User: The target is a Tudor domain-containing protein from Rudanella.

Target sequence: MRQAITRDQLFEGAVVLYDGQERYTAIVQSVGKEQVCLLDIYGFCEERSTYSELRPCAISHYTLCRLGFRETEPLSTCYTMVLQTGRRPVSLYRKDRVWVLQIEANVVYVESLHQLQLVIWSLTGVMLKPMPAQPELEDDLINY

Starting binder: MSVLERMEIIVKKAQQMFKDAKSEKEKLGILRFEKSVLNNVLEENKKSPMSKKEREEVLSFHEKNVKEILKKMEKVRKKLQ

Folding the sequences together gives this model.
């Protein structure tokens, strides 16, 4: 059973799953009282949704890369990045069907993209947002 | 919007990106991206509620456009040789 996303969990740049007339990964553009403005993850299509049409987005290779993570080894389940502020290393790896986030001594389990973004923000003050899509540079990422 | 409407927007915007590309390498990357995105739209919506007629239209549109993408990719690859 998928847990619904509440308004207080959403923010500009959150990566979520839109599950309305069609289904796709989306980036929150703005959060309103009753509606959320979305842009699909590739940057093509805008949509207005209700909160009930939004679901947690599963963590994936493509979405992690769009947030700035890189695999430590090809086809691994281990990802790293260095935060721009403070040059703090961040590790994220899959263990027993859950994702484990590690920042220094902090170890936190996360289940979805927007939760990952929120936890990193709460621990570091950095809100990771998807980089703009660069189609001519991203073809290998999608095909991976 | 509908799955078909979204695919139409993707194709239209990808065509503009192709037209505006500054190199054959960029063109190839844009074509690969377009193909991957269109394939992903189908995968994301395998279980979406859709009439038989709507699904046939989506599949037909996808097939047509992927064939055109592949033809363009071949032309671009020849220029890169």
């Amino acid at each position: 059973m998928r847990q619904a996303i509440t308004r207080d969990q959403l923010f500009e740049g959150a990566v979520v799953l839109y599950d309305g007339q069609e289904r796709y990964t989306a980036i929150v553009q703005s959060v309103g009282k009753e509606q959320v403005c979305l842009l699909d993850i590739y940057g093509f299509c805008e949509e207005r949704s209700t909160y009930s049409e939004l679901r947690p987005c599963a963590i994936s290779h493509y979405t992690l890369c769009r947030l700035g993570f890189r695999e430590t080894e090809p086809l691994s389940t281990c990802y790293t990045m260095v935060l721009q502020t403070g040059r703090r290393p961040v590790s994220l790896y899959r263990k027993d069907r859950v994702w484990v986030l590690q920042i220094e001594a902090n170890v936190v389990y996360v289940e979805s993209l927007h939760q990952l973004q929120l936890v990193i923000w709460s621990l570091t003050g950095v809100m990771l947002k998807p980089m703009p899509a660069q189609p001519e540079l991203e073809d290998d990422l999608i095909n991976y | 919007m509908s799955v078909l409407e979204r695919m139409e927007i993707i194709v239209k915007k990808a065509q503009q990106m192709f037209k505006d590309a500054k190199s054959e390498k960029e063109k190839l990357g844009i074509l690969r991206f377009e193909k991957s995105v269109l394939n992903n739209v189908l995968e994301e919506n395998k279980k979406s509620p859709m009439s038989k007629k709507e699904r046939e239209e989506v599949l037909s549109f996808h097939e047509k456009n992927v064939k055109e993408i592949l033809k363009k990719m071949e032309k671009v690859r020849k220029k890169l040789q």

Expert: All structures and outcomes discussed here come from a structural model, so they are plausible but untested predictions.

User: What does M1H do in the first round?

Expert: Predicted affinity decreases sharply. M1, in the binder's opening loop, rests against target C45 and hydrogen-bonds through its backbone to Q21 and E47. With histidine, the model finds no reliable binding position. A rigid, polar ring may fit against C45 less well than flexible methionine.

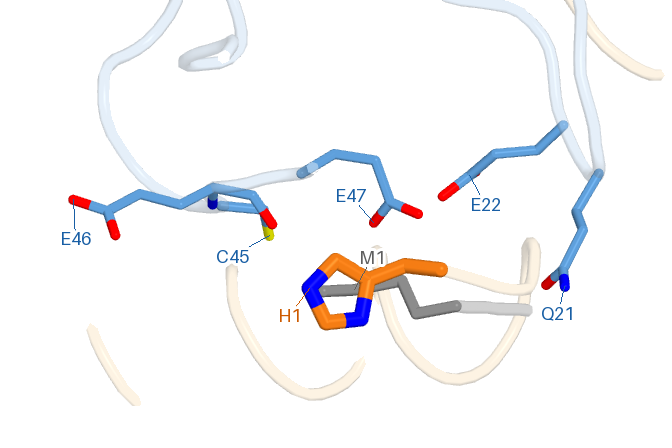
M1H overlaid on the earlier pose near target Q21, C45 and E47, with the old side chain gray, the new one orange and target residues blue. In every panel, a dashed line is a polar contact in that particular model; a bond that most other predictions lack is treated as absent in the text.

User: And E44W, in the binder's second helix?

Expert: This is expected to be a much weaker binder. The glutamate lies against target Y24, whereas tryptophan contacts target L17 and R23. Its bulk may suit this spot poorly, though the contacts give no clear cause.

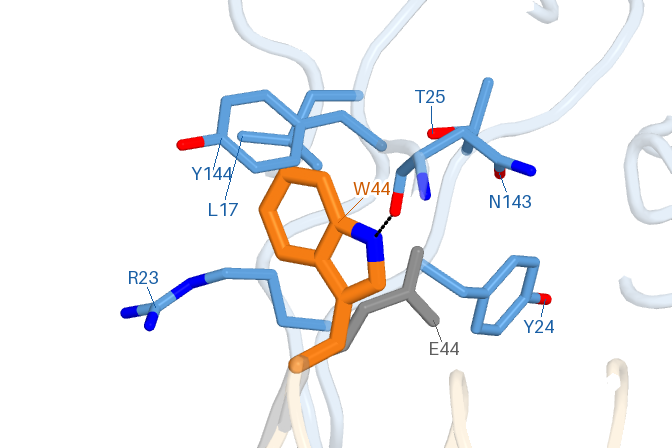
E44W with target L17, R23 and Y24.

User: What about V3K with K13L, both in the first helix?

Expert: The pair lowers predicted affinity greatly. Binder V3 touches target E22, while K13 lies along target F44 and hydrogen-bonds to its backbone. The variant has no dependable placement. Leucine's side chain cannot supply that bond, but either mutation could be responsible.

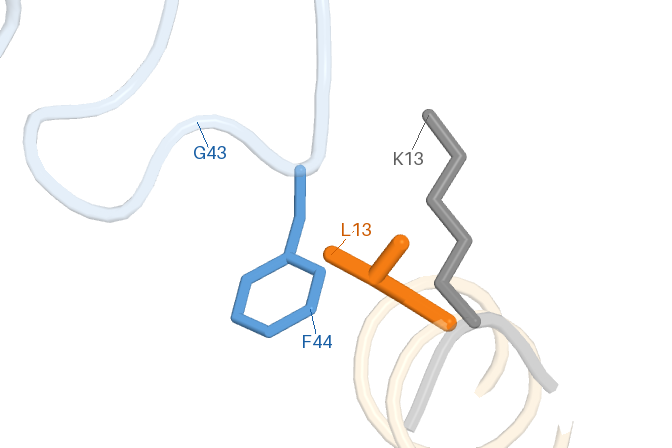
K13L overlaid on the earlier pose, beside target G43 and F44.

User: How does R6M fare?

Expert: A far weaker binder is expected. R6, in the first helix, forms salt bridges with target E22 and D40 and rests against Y24 and C45. Methionine leaves the binding position uncertain, plausibly because it offers length without the charge those acids attract.

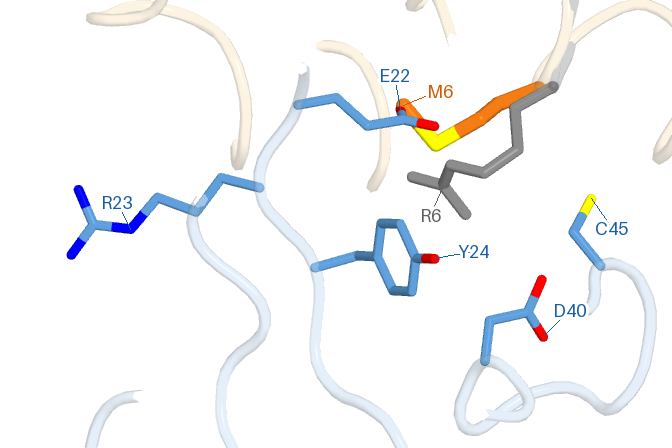
R6M overlaid on the earlier pose, among target E22, Y24, D40 and C45.

User: What happens with S48G?

Expert: Predicted affinity falls steeply. This binder loop serine only grazes target E22 and R23, yet glycine yields no convincing complex. Such slight contacts don't explain the loss, although glycine might loosen the loop.

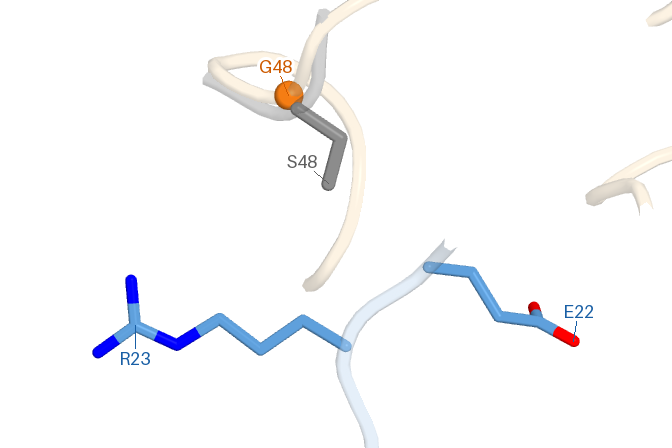
S48G overlaid on the earlier pose, near target E22 and R23.

User: And S36T with N45Y, in the second helix?

Expert: The result is expected to be a much weaker binder. Threonine keeps serine's contact with target I142 and adds a hydrogen bond to D139. Tyrosine loses asparagine's bond to the target R23 backbone and finds no lasting partner. The binder also shifts, and its R6, E26 and E44 lose packing against target E22, E136 and Y24, respectively. Neither mutation can be singled out.

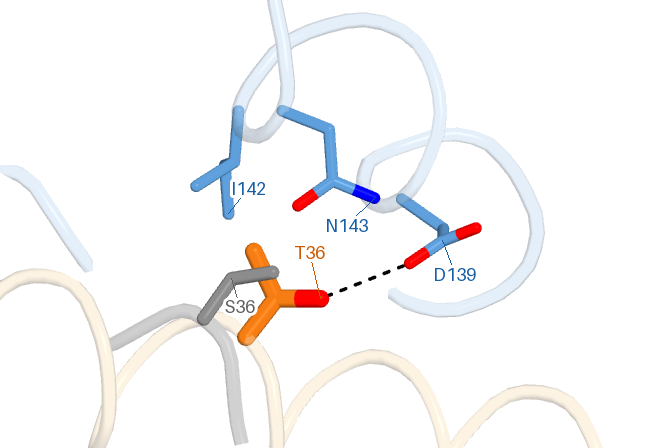
S36T with target D139, I142 and N143.

User: What about V37M with E44Y, on the same helix?

Expert: Predicted affinity drops substantially. Binder V37 nestles against target Y42 and F44, and binder E44 against target Y24. With both enlarged, the model cannot settle on a placement. Crowding at either site is possible.

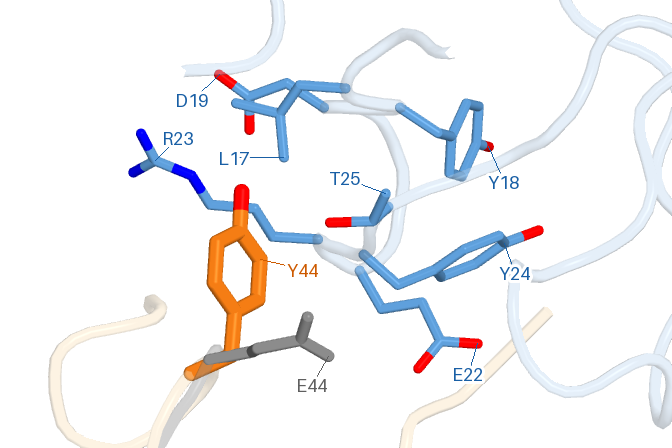
E44Y overlaid on the earlier pose, near target R23 and Y24.

User: What does K13R do?

Expert: It is expected to make a far weaker binder. Arginine preserves the charge, but no reliable complex emerges. Lysine's fit against target F44 and its backbone may depend on a slim tip, which arginine's broad, flat group lacks.

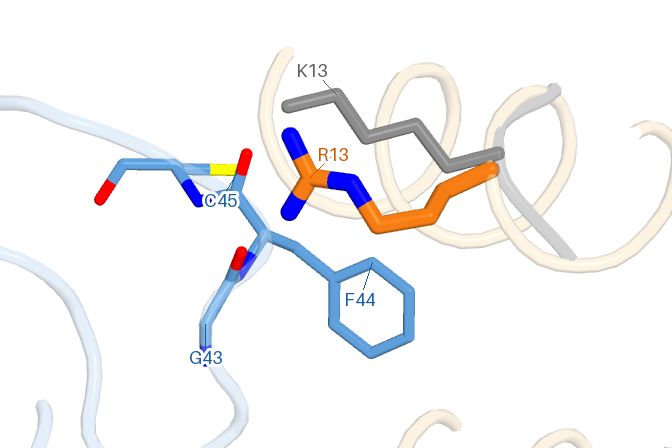
K13R overlaid on the earlier pose, beside target G43, F44 and C45.

User: And V3R?

Expert: Predicted affinity increases greatly, and this becomes the template, the design that later mutations build on. Like valine, arginine lies against target E22. Its positive charge may suit that acidic loop, although no salt bridge appears. Elsewhere, binder I30 gains contact with target P135, and S36 a hydrogen bond to target D139. Binder E26, E44 and N45 lose their contacts with target E136, Y24 and R23, respectively, so the benefit may reflect a broader resettling.

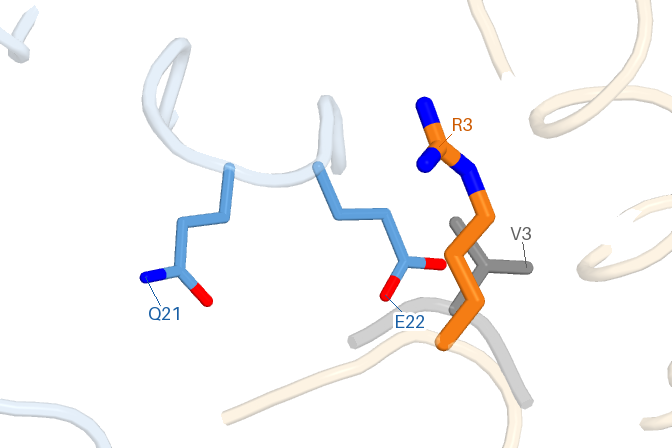
V3R with target Q21 and E22.

User: How about R6K with R32Y?

Expert: A much weaker binder than the template is expected. R6 bridges target E22 and D40, and R32, in the second helix, lies against target D139. The variant has no trustworthy placement. Lysine may span the acids less well, and tyrosine removes a positive charge beside D139, but their effects cannot be separated.

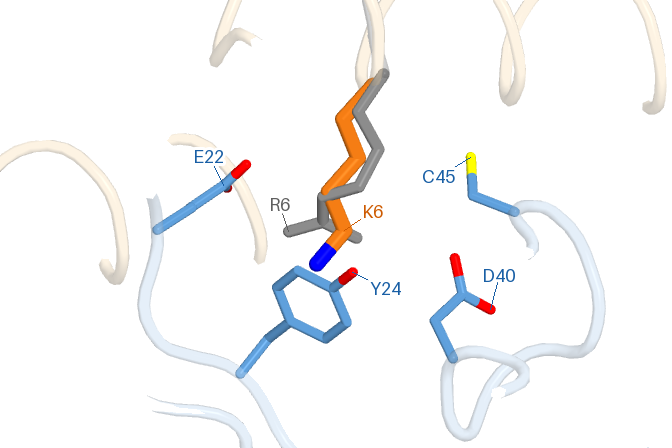
R6K overlaid on the earlier pose, among target E22, Y24, D40 and C45.

User: What comes of I10M, in the first helix?

Expert: Predicted affinity decreases markedly. Methionine retains isoleucine's contact with target F44 and also reaches C45. Binder R3 gains a salt bridge to target E22, but binder E44 comes close to that same acid. Repulsion or methionine's extra flexibility might outweigh the added contacts.

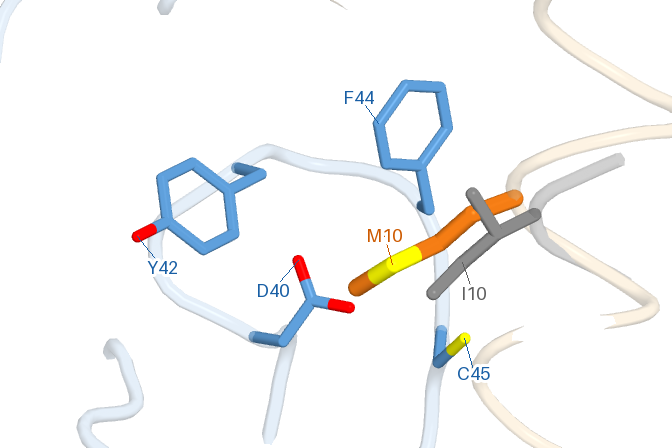
I10M with target F44 and C45.

User: And S36K?

Expert: This is expected to be a far weaker binder. In the template, serine hydrogen-bonds to D139 and N143 and touches I142, all in a target helix. Lysine merely brushes target L141, and binder F33 loses contact with I142. Lysine seems too long for this site, despite the nearby acid.

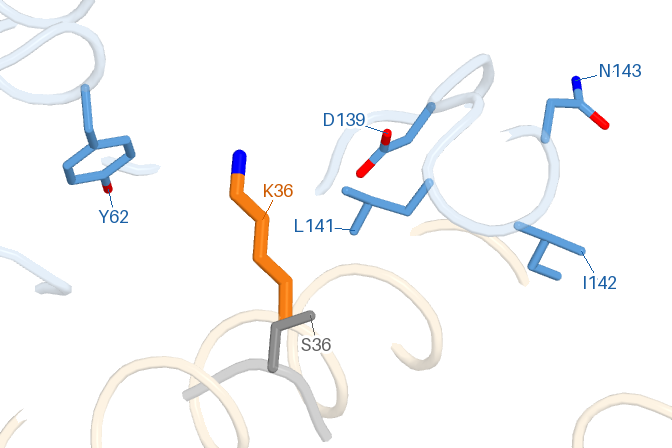
S36K with target D139, L141, I142 and N143.

User: What about M1I with E44D?

Expert: There is a large decrease in predicted affinity, with no well-defined complex. Branched isoleucine may disturb M1's fit against target C45, Q21 and E47. Aspartate shortens a side chain that only just reaches target R23. Either could matter.

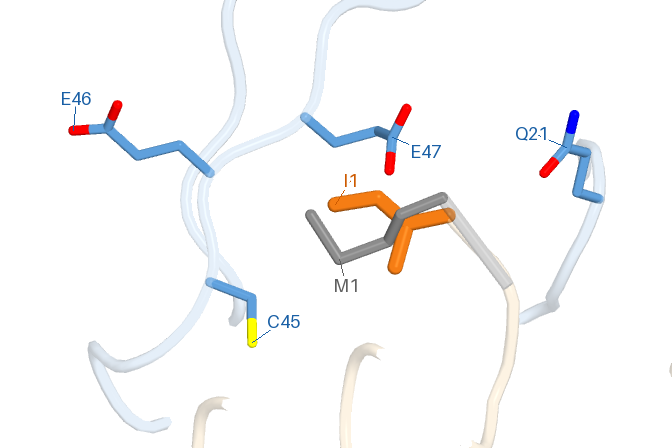
M1I overlaid on the earlier pose, near target Q21, C45 and E47.

User: How do E26D and N40E, both in the second helix, compare?

Expert: The pair is expected to make a stronger binder and becomes the new template. Binder position 26 has no lasting target contact before or after. At position 40, glutamate keeps asparagine's hydrogen bond to target Y42 and also lies against that residue, perhaps thanks to its extra length. That is suggestive, but neither mutation is tested alone. The gain comes despite binder K47 approaching the similarly charged target R23, and M1 losing its bond to target Q21.

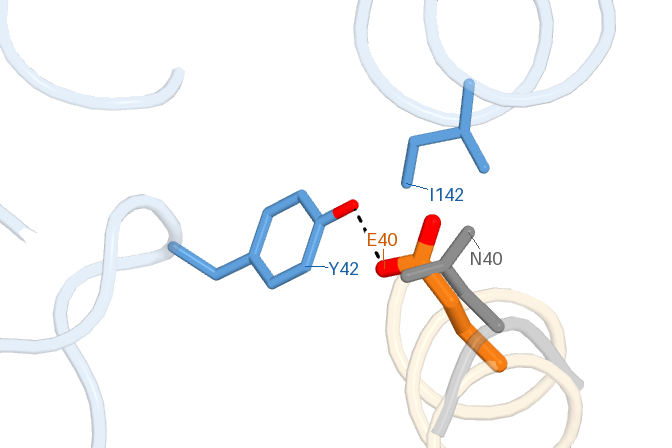
N40E with target Y42 and I142.

User: What about E40Y with E44N?

Expert: Predicted affinity falls considerably. Tyrosine still touches target Y42 but loses the hydrogen bond. Binder E44 forms a salt bridge with target R23 in this template, and asparagine trades it for a bond to R23's backbone. Binder R6 also loses its bridge to target D40. Together, these losses seem to outweigh M1's restored bond to target Q21 and binder K47's separation from R23.

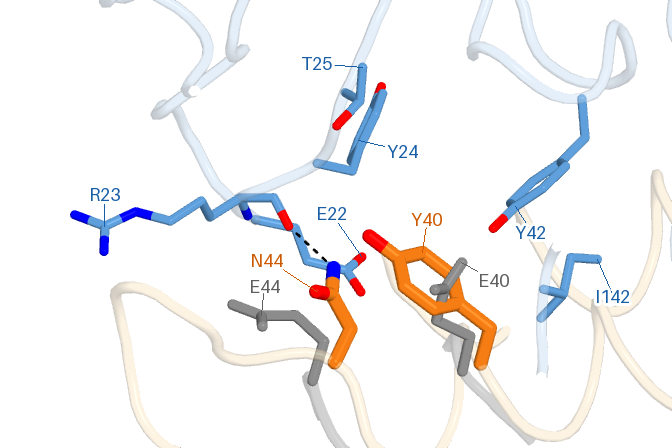
E40Y and E44N with target R23, Y24 and Y42.

User: And E44S alone?

Expert: It is expected to be a weaker binder. Short, neutral serine only skims target E22 and R23. Binder K47 is no longer close to R23, but that apparently fails to compensate for glutamate's lost packing and salt bridge.

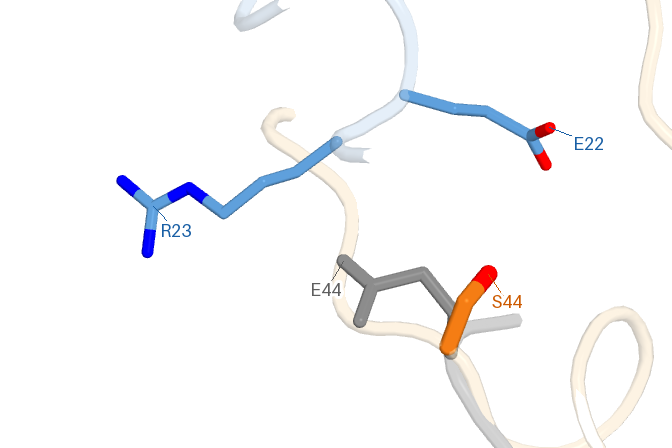
E44S with target E22 and R23.

User: What does S36T do by itself?

Expert: Predicted affinity decreases. Threonine keeps the contact with target I142 and the hydrogen bond to D139, but loses the bond to N143. Its extra methyl group may restrict where the hydroxyl can point.

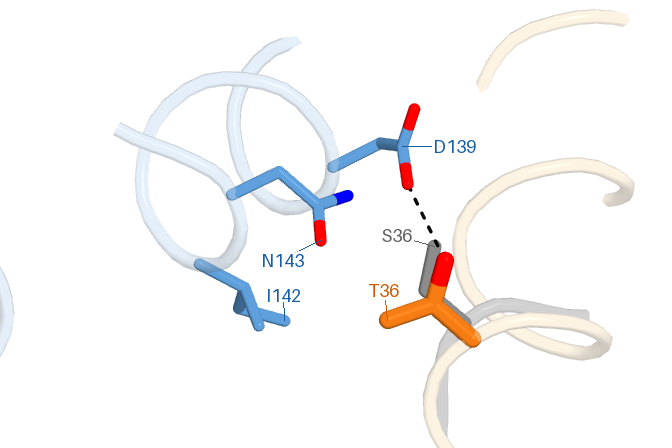
S36T with target D139, I142 and N143.

User: Which design comes out best overall?

Expert: The template carrying V3R, E26D and N40E is expected to be a much stronger binder than the start, and its interface is modelled with confidence.

Final sequence: MSRLERMEIIVKKAQQMFKDAKSEKDKLGILRFEKSVLNEVLEENKKSPMSKKEREEVLSFHEKNVKEILKKMEKVRKKLQ

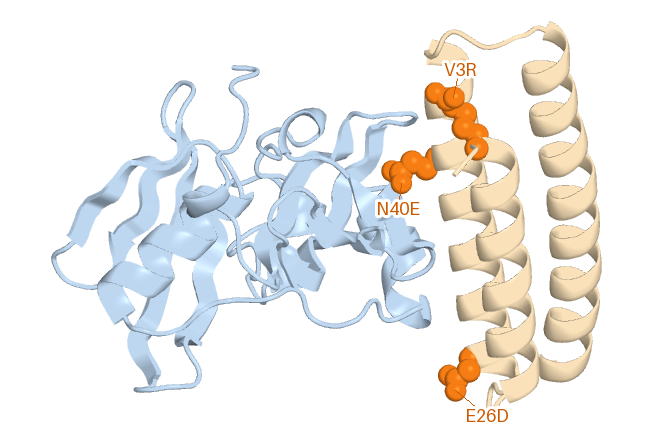
The final complex, with the target pale blue, the binder pale orange and the side chains that differ from the start as orange spheres.

User: What does this target want from a binder?

Expert: The predictions favor a hydrophobic center with closely fitted polar residues around it. Binder I10, M17, F33 and V37 cover target F44, with F33 and V37 also meeting Y42. Binder M1 and I9 rest on target C45, and I30 and F33 on target P135.

Arginine is favored at binder positions 3 and 6, facing target E22 and, for R6, D40. Binder R32 pairs with target D139 and D140. Position 13 suits lysine, which reaches the F44 backbone, and position 36 suits a small serine between target D139 and N143. The best design has glutamates at 40 and 44, meeting target Y42 and R23.

The predictions argue against removing R6's charge, enlarging S36, replacing E44 with aromatic or shorter residues, and putting histidine at 1 or glycine at 48. Even the conservative mutations K13R, I10M and S36T lower predicted affinity, so shape appears to matter alongside chemical class.